The target is a class A beta-lactamase from a member of the Micromonosporaceae; the sequence shown may be one domain of it. The binder is a nanobody, and residues in both chains are numbered sequentially along the sequences shown.

Target sequence: MTIDTKSLEQSLQGLVSQHGGNASIAVTDRISGVSISVRGRTAYQSASIIKVTIVAGLMLQRQGSGGTLSAEERELARLAITRSDNDTASRLFALLGGTDGLARAAKKFGMTHTTAVSSWGMTTTTADDQVTLIKAISDPEGLLTRSHQNLLLGWMADVIAGQDFGVPDAAGKNAKAVYVKDGWFDRDDQGGLWQVNTIGRIVEREADWVIACLSDHNATQEAGVAVVSDLVVKAHKLLTTPA

Starting nanobody sequence: EVQLQASGGGLVQAGGSLRLSCAASGRDASSNNTAWFRQAPGKEREFVTAIRWDGGGTSYTDSVKGRFTISRDNAKNTVYLEMNSLKPEDTAVYYCATVRFGSLYSLRNPDYDYYWGQGTQVTVSS

In silico complex, binder last:
């Protein structure tokens, strides 16, 4: 307990307040168990980050039937994660069982503040729930088989350019692996202001960071990228350079 | 560990051109993003341009757009900076820097945790 997590959370809350209070960040180190959460139960529309839940949910369903994703399902999932392809995500959502399937998947992975809706990208979630999800898909004792974990994390390590802001921005030259899924869209219920989200994981020699940063009310997509990337970078710096 | 060799600087008249090179070697050098920074005497190191290792994008500071072009030769693990229409205010030591991760957003930050090359002097006379 050499890290004062309350002090770190206060520093991050200050930065969140400078952005109008319209962001949340949660971080857990899988090795030490150190955990911080700032506005971690505030709900946001998930945009494309929910594609990780959809794919993980489908993987779990296929395991329940004694199998794995089919070759076709693996290709749909690969495109949905690496390219954030919306058409393949919609096909996977239908295969999962639609809204009810997504709600069951969220429940199975312990995402108790995630509310599925039929327009899957408008599903609301929290930074805490996304950390819970990434921990669950990373846990060798977790619900997914190692084979499915390797596929899903492998796709999150292979995202195309433009889909790799936020979490990777905290990974310096010492990082051994980085896993990310970003999501964004303009929100009609916020007058066209932008939802911008980043979730993922950074593996280092002596740490294994699971990170979620969600933000809305951004004037532009680029402004939202700056918000989530600056928060993730600051959180990682505070956690890796204790006072 | 990544090793960087920056070269191609020199003295040139205003309106002239130079080509800088940043050759990378070492483990995973072919999958590293590369940025150029410059530092004039008495000034802070500033971002000039960056390129993704996979060809997935470039970024330029406003003062060099249309005059400078960054490119990458994957076979040589070498990044080039073509500098045209050079101005006296382009005078600086130019540094290349590389890192495996990070988006075009973080690559603009001189405080990002890069591997740094040694600088090469560019001098543009009036």
């Amino acid at each position: 307990m050499t890290i004062d997590t309350k002090s770190l959370e206060q520093s991050l809350q200050g930065l969140v307040s400078q952005h109008g209070g319209n962001a949340s960040i949660a971080v857990t180190d899988r090795i030490s168990g150190v955990s911080i959460s700032v506005r971690g139960r505030t709900a946001y529309q998930s945009a494309s980050i929910i594609k990780v839940t959809i794919v993980a949910g489908l993987m779990l369903q296929r395991q329940g039937s004694g199998g794995t994703l089919s070759a076709e399902e693996r290709e749909l999932a690969r495109l949905a994660i690496t390219r954030s392809d919306n058409d393949t995500a919609s096909r996977l959502f239908a295969l999962l069982g639609g809204t009810d399937g997504l709600a069951r998947a969220a429940k199975k992975f312990g995402m108790t503040h995630t509310t599925a809706v039929s327009s899957w990208g408008m599903t609301t979630t929290t930074a805490d729930d996304q950390v819970t999800l990434i921990k669950a898909i990373s846990d060798p004792e977790g619900l997914l088989t190692r084979s499915h974990q390797n596929l899903l994390l492998g796709w999150m390590a292979d995202v195309i350019a433009g889909q790799d802001f936020g979490v990777p921005d905290a990974a310096g030259k010492n990082a051994k692996a980085v896993y990310v899924k970003d999501g964004w869209f303009d929100r009609d219920d916020q007058g066209g202001l932008w939802q911008v989200n980043t979730i993922g994981r950074i593996v280092e020699r002596e740490a294994d960071w699971v990170i979620a940063c969600l933000s809305d009310h951004n004037a532009t997509q680029e402004a939202g990228v700056a918000v989530v990337s600056d928060l993730v970078v600051k959180a990682h710096k505070l956690l890796t350079t204790p006072a | 560990e990544v090793q960087l060799q920056a070269s191609g600087g020199g003295l040139v008249q205003a309106g002239g051109s130079l080509r800088l090179s940043c050759a990378a070697s070492g483990r995973d050098a072919s999958s590293n993003n590369t940025a150029w920074f410059r530092q004039a005497p008495g000034k802070e190191r500033e971002f000039v341009t960056a390129i993704r290792w996979d060809g997935g994008g470039t970024s330029y500071t406003d003062s060099v757009k249309g005059r400078f072009t960054i490119s990458r030769d994957n076979a040589k693990n070498t990044v080039y900076l073509e500098m045209n229409s050079l101005k006296p205010e382009d005078t600086a030591v130019y540094y290349c820097a590389t890192v495996r991760f990070g988006s075009l957003y973080s690559l603009r930050n001189p405080d990002y945790d890069y591997y740094w090359g040694q600088g090469t002097q560019v001098t543009v006379s009036s």

Structures and outcomes alike were computed with a structure prediction model, not measured, and real binding may differ.

## Round 1: S103N, S106Y, D113E

The starting nanobody was the first template, and all three substitutions fell in its third binding loop, CDR3. Binder S103 packed against target F165 and hydrogen-bonded to target D169 through both its backbone and its side chain. S106 also hydrogen-bonded to D169 and lay against it. D113 formed a salt bridge with target K173, shared a backbone-to-backbone hydrogen bond with it, reached its backbone with the side chain, and packed on G172 and K173.

The triple variant was far less likely to bind, by the model, and the template stayed as it was. The new side chains could not be placed reliably, so their contacts cannot be read. All three are larger than those they replaced, which may have crowded a close-fitting loop, but the round cannot say which mattered most.

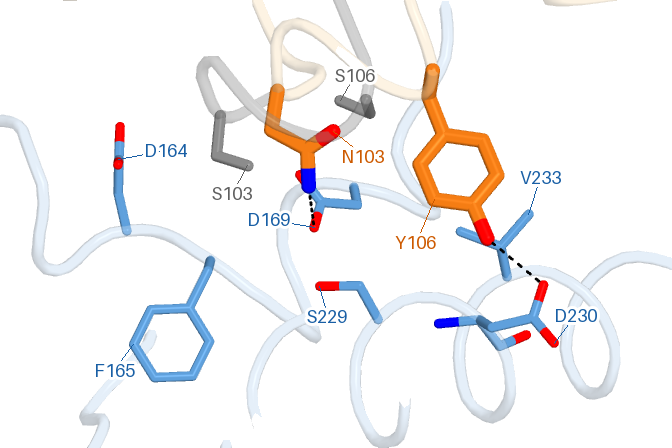
Binder substitutions S103N and S106Y near target residues F165, D169 and V233, with the old side chains in gray, the new ones in orange and the target's residues in blue. In every panel, a dashed line is a polar contact in that particular model; the text follows the consensus of the predictions, so the two can differ.

## Round 2: S106D

This round changed one CDR3 residue, S106->D. In the template, S106 was a small polar residue that packed on target D169 and hydrogen-bonded to it.

Computed binding went down sharply, and the serine was kept. The model gave no dependable placement for the aspartate. The likely reason is charge: the substitution set a second acid beside the acidic D169, where the two would be expected to repel.

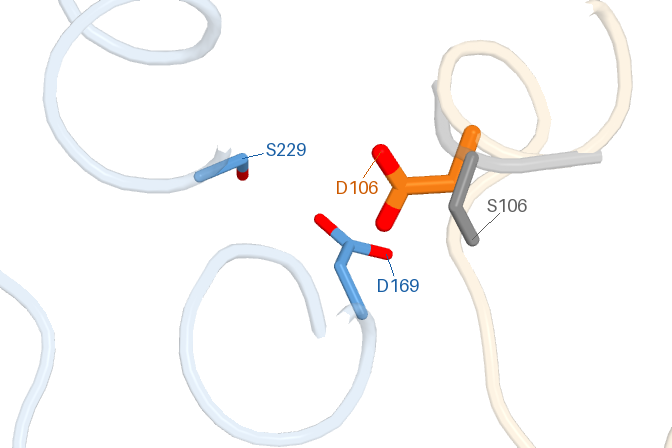
Binder substitution S106D, laid onto the earlier design's pose, near target residues D169 and S229.

## Round 3: F101R, Y105L, S106D

Three CDR3 positions changed together. Binder F101 packed on a nonpolar patch of the target made by A171, A175 and V178. Y105 lay against A226, S229 and D230 and hydrogen-bonded to D230. S106 made its familiar contacts with D169.

The combination badly underperformed the template in silico and was not carried forward. Again the interface could not be modelled with confidence. S106D had already brought a large predicted loss on its own, so it may account for much of this one; what F101->R and Y105->L contributed stays unknown.

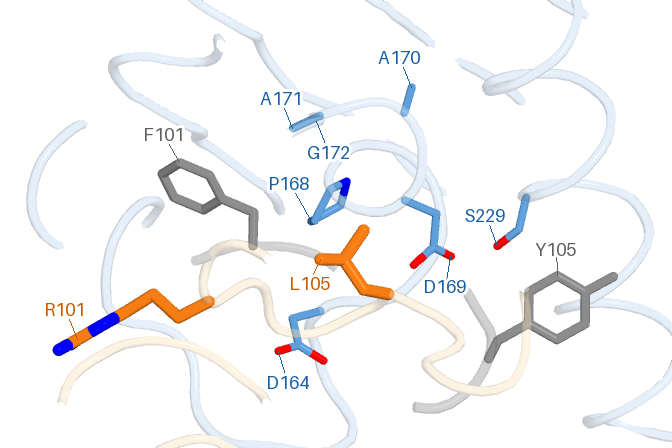
Binder substitutions F101R and Y105L, laid onto the earlier design's pose, near target residues A171, G172 and S229.

## Round 4: F101W

Here F101->W was tried alone. The phenylalanine covered target residues A171, A175 and V178 from its place in CDR3, and the substitution exchanged one large aromatic side chain for another.

The variant was expected to be a stronger binder, and W101 entered the template. The tryptophan packed on the same three target residues. Its aromatic, largely nonpolar character suits that patch, but phenylalanine shares it, so the contacts alone do not explain the gain.

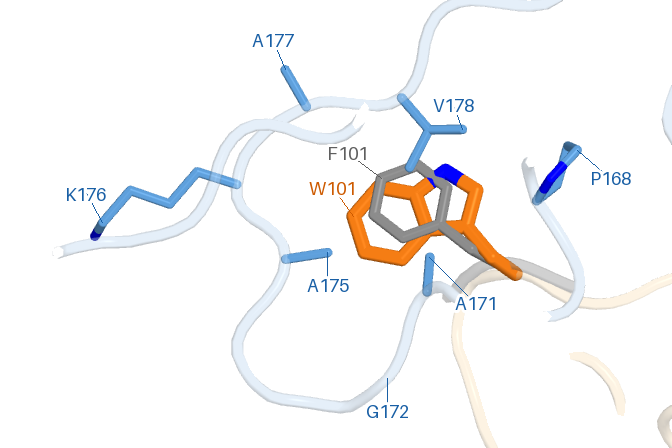
Binder substitution F101W over target residues A171, A175 and V178.

## Round 5: G102K

Next to W101 in CDR3 sits G102, which made only slight contact with target P168 and D169. The substitution G102->K gave this position a long, positively charged side chain.

It was predicted to diminish binding greatly, and the glycine stayed. No trustworthy position emerged for the lysine, even though its charge is opposite to that of D169. Size is the likelier problem: glycine has no side chain, and there may be little room here for one.

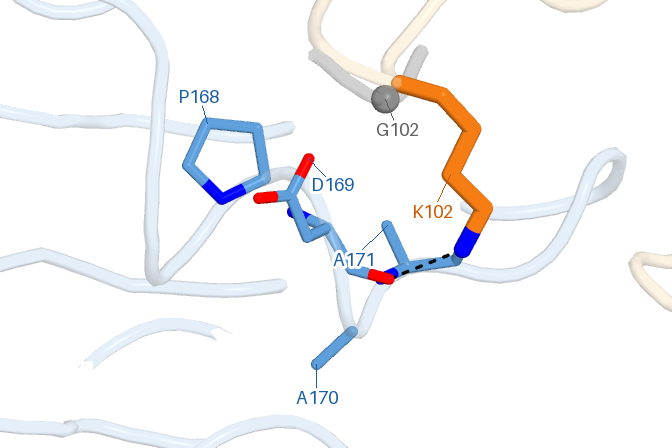
Binder substitution G102K near target residues P168, D169 and A171.

## Round 6: Y114D

Y114, near the end of CDR3, grazed target K173 and did little else at the interface. The substitution Y114->D placed an acid near that lysine.

The variant was expected to be a much weaker binder, and the template was unchanged. D114 did gain contacts, packing on K173 and hydrogen-bonding to its backbone. Its neighbours shifted, however. Binder Y112 lost a side-chain hydrogen bond to the backbone of A171 and packed on V233 instead, while D113 lost its packing on G172 and its side-chain hydrogen bond to the backbone of K173. A plausible reading is that this disturbance cost more than the new contacts returned.

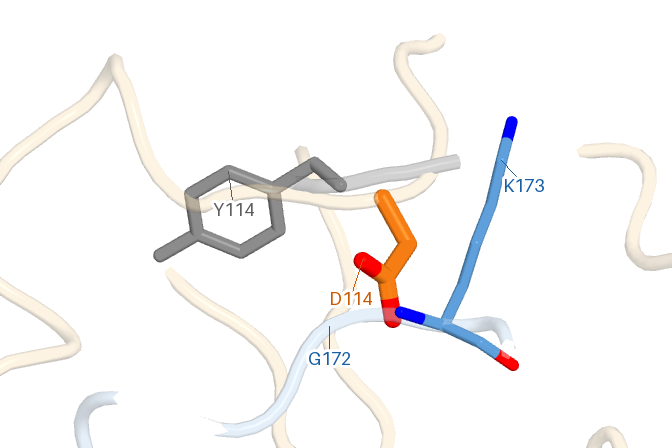
Binder substitution Y114D near target residues G172 and K173.

## Round 7: D54E, S106F, Y115S

This round reached into CDR2, the second binding loop, where binder D54 stood close to target D164, a residue of like charge. In CDR3, S106 still hydrogen-bonded to D169, and Y115 packed on K173.

Together the substitutions made the design far less likely to bind, by the model, and none was kept. No reliable contacts could be assigned to the new residues. D54->E kept the unfavourable like charge, S106->F gave up a polar group beside D169, and Y115->S removed an aromatic ring from K173. Any of these might have contributed.

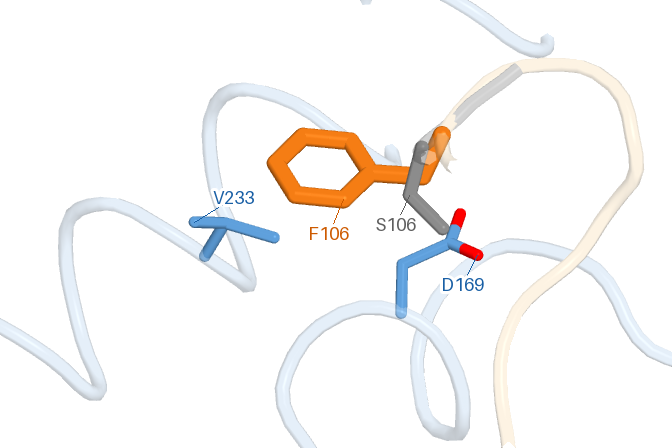
Binder substitution S106F near target residues D169 and V233.

## Round 8: D54T, G102T, Y115F

D54 and Y115 were varied again, this time with G102. The roles in the template were as before: D54 near the like-charged D164, G102 lightly touching P168 and D169, and Y115 packed on K173.

Computed binding fell steeply, and the template stood. The model settled on no clear arrangement for the new side chains. Removing the acid at position 54 did not rescue the design. The loss would fit a need for glycine at 102, as G102->K had suggested, but this combination does not isolate it.

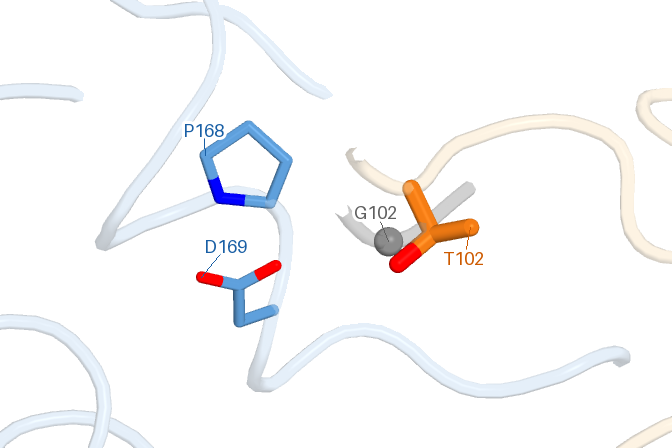
Binder substitution G102T near target residues P168 and D169.

## Round 9: W101Y, S106R, Y112I

All three positions lie in CDR3. W101 covered A171, A175 and V178; S106 hydrogen-bonded to and packed on D169; and Y112 hydrogen-bonded through its side chain to the backbone of A171.

Predicted binding was essentially level with the template, which was therefore retained. Y101 packed on P168, A171 and V178. R106 hydrogen-bonded to the backbone of D169 and packed on D169 and V233, whereas I112 held no steady contact with the target. D54 also came to pack on A161. Perhaps the arginine, opposite in charge to D169, offset what was lost at position 112.

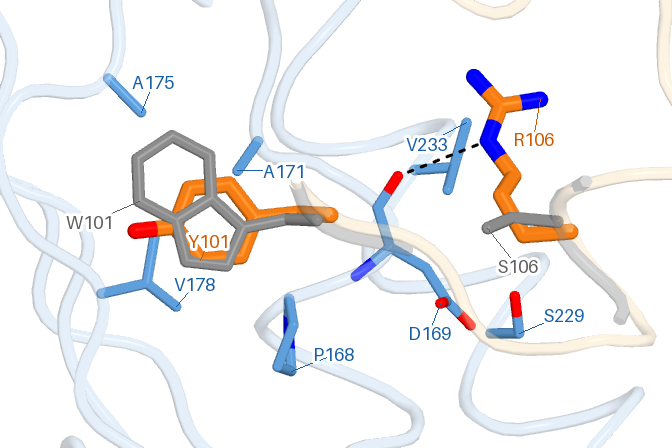
Binder substitutions W101Y and S106R near target residues D169, A171, V178 and V233.

## Round 10: W101F, S106G, Y112R

The same three positions changed again. W101->F restored the starting residue over the nonpolar patch, S106->G removed the side chain that hydrogen-bonded to D169, and Y112->R replaced the tyrosine that reached the backbone of A171.

This set outperformed the template in silico, and F101, G106 and R112 were all carried forward. F101 packed on A171, A175, A177 and V178, while G106 only skimmed D169. R112 hydrogen-bonded to the backbones of D169 and A171 and packed on D169. Nearby, V99 gained packing on G172; D113 gained a backbone-to-backbone hydrogen bond with K173 but lost its packing on G172 and its side-chain hydrogen bond to the K173 backbone. The positive charge of R112 beside the acidic D169 is a likely contributor, though the three effects cannot be separated.

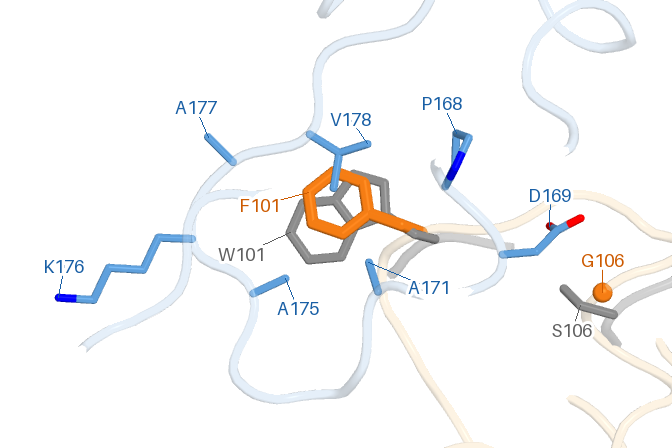
Binder substitutions W101F and S106G near target residues D169, A171, A175, A177 and V178.

## Round 11: Y105N

Only Y105 changed. In the current template this CDR3 tyrosine packed on target V225, A226, S229 and D230 and hydrogen-bonded to D230.

Y105->N was predicted to diminish binding, and the tyrosine was kept. N105 packed on V225 alone. A new salt bridge between binder D111 and target K237 did not make up the difference. The smaller side chain, lacking an aromatic ring, probably covered too little of this surface.

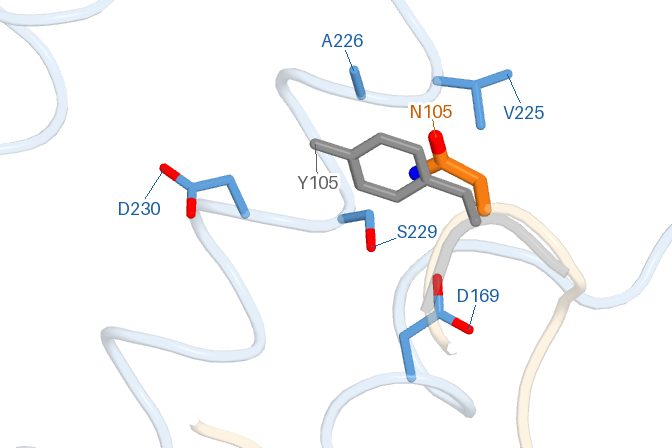
Binder substitution Y105N near target residues V225, A226, S229 and D230.

## Round 12: V99I, G102H, Y114W

Three CDR3 residues with modest contacts were replaced by larger ones. V99 packed on target G172, G102 lightly touched D164, P168 and D169, and Y114 brushed K173.

The variant was expected to be a far weaker binder, and the template held. The modelled pose shifted, none of the three new residues kept a steady contact with the target, and D113 lost its backbone-to-backbone hydrogen bond with K173. The added bulk may have prevented the earlier fit, but which side chain was responsible is unclear.

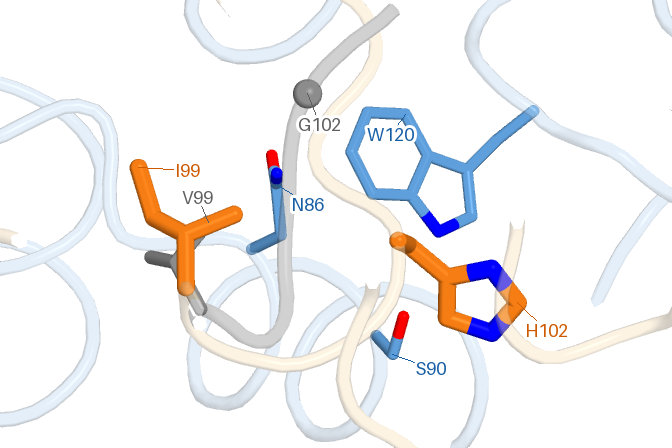
Binder substitutions V99I and G102H near target residues N86, S90 and W120, with the old binder laid onto the new pose.

## Round 13: G106F, Y114H, Y115F

G106 and Y114 made only slight contacts, with target D169 and K173 respectively, while Y115 packed on K173. All three were changed at once.

The design became much less likely to bind, by the model, and the substitutions were dropped. F106 packed on D169, S229 and V233, H114 still touched K173 lightly, and F115 still packed on it. D113 gained a side-chain hydrogen bond to the K173 backbone. Against this, V99 lost G172, and Y105 lost both its packing on D230 and its hydrogen bond to it. The bulky F106 may have pushed Y105 out of place.

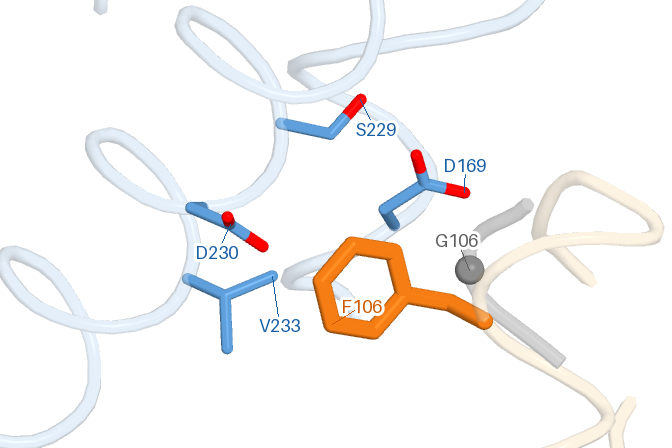
Binder substitution G106F near target residues D169, S229, D230 and V233.

## Round 14: R52D, G106S, R112Y

In CDR2, binder R52 formed a salt bridge with target D164, and R52->D reversed its charge. In CDR3, G106->S and R112->Y restored the starting residues, replacing a glycine that barely met D169 and an arginine that packed on D169 and hydrogen-bonded to the backbones of D169 and A171.

The variant underperformed the template in silico, which remained in place. D52 packed on A161, without the salt bridge. S106 regained its hydrogen bond and packing with D169, and Y112 its hydrogen bond to the A171 backbone. G102 gained a backbone-to-backbone hydrogen bond with P168. D113 regained its packing on G172 and its side-chain hydrogen bond to the K173 backbone but lost its backbone-to-backbone one, and V99 lost G172. Placing an acid near D164 probably hurt, although losing R112 may have mattered too.

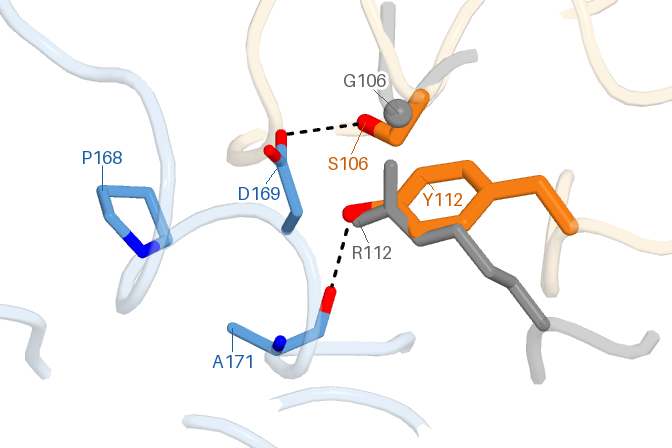
Binder substitutions R112Y and G106S near target residues P168, D169 and A171.

## The final design

The overall best was the template from round 10, predicted to be a far stronger binder than the starting nanobody. It differs from the start by S106->G and Y112->R, since position 101 returned to phenylalanine.

Final nanobody sequence: EVQLQASGGGLVQAGGSLRLSCAASGRDASSNNTAWFRQAPGKEREFVTAIRWDGGGTSYTDSVKGRFTISRDNAKNTVYLEMNSLKPEDTAVYYCATVRFGSLYGLRNPDRDYYWGQGTQVTVSS

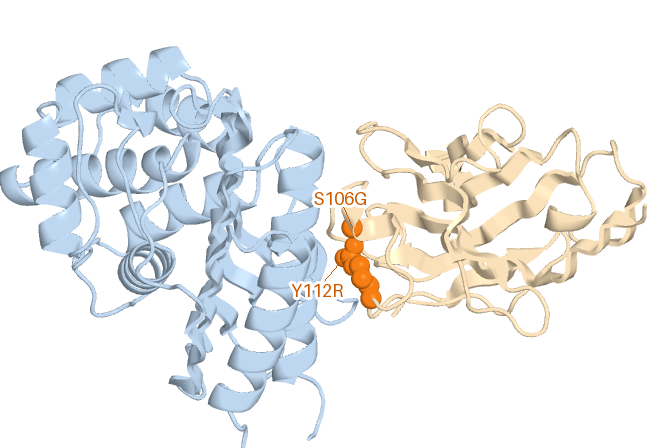
The whole final complex, with the target in pale blue, the binder in pale orange and the side chains that differ from the start as orange spheres.

## What this target wants from a binder

The predictions favor a CDR3 that matches the target's mix of nonpolar and charged surface. Position 101 should carry a large aromatic residue over A171, A175 and V178; phenylalanine and tryptophan both served. Position 105 favors tyrosine, which covers A226 and S229 and hydrogen-bonds to D230; asparagine alone was worse.

Near the acidic D169, arginine at 112 looks useful, though its benefit was never isolated. Position 106 suits a small, uncharged residue. Aspartate there is the clearest thing to avoid, and phenylalanine appeared only in combinations that did badly; arginine was tolerated in one combination. Position 102 is best left as glycine, since lysine alone was strongly unfavourable and threonine and histidine fared no better in company.

The binder's acid at 113 pairs with K173, and the tyrosine at 115 packs on it. Keeping both is prudent, as is keeping S103, although their replacements were tried only alongside others. Tyrosine at 114 should also stay: an acid there disturbed its neighbours despite gaining contacts with K173. In CDR2, an arginine at 52 suits D164, and an acid in its place is best avoided. Position 54 remains unresolved.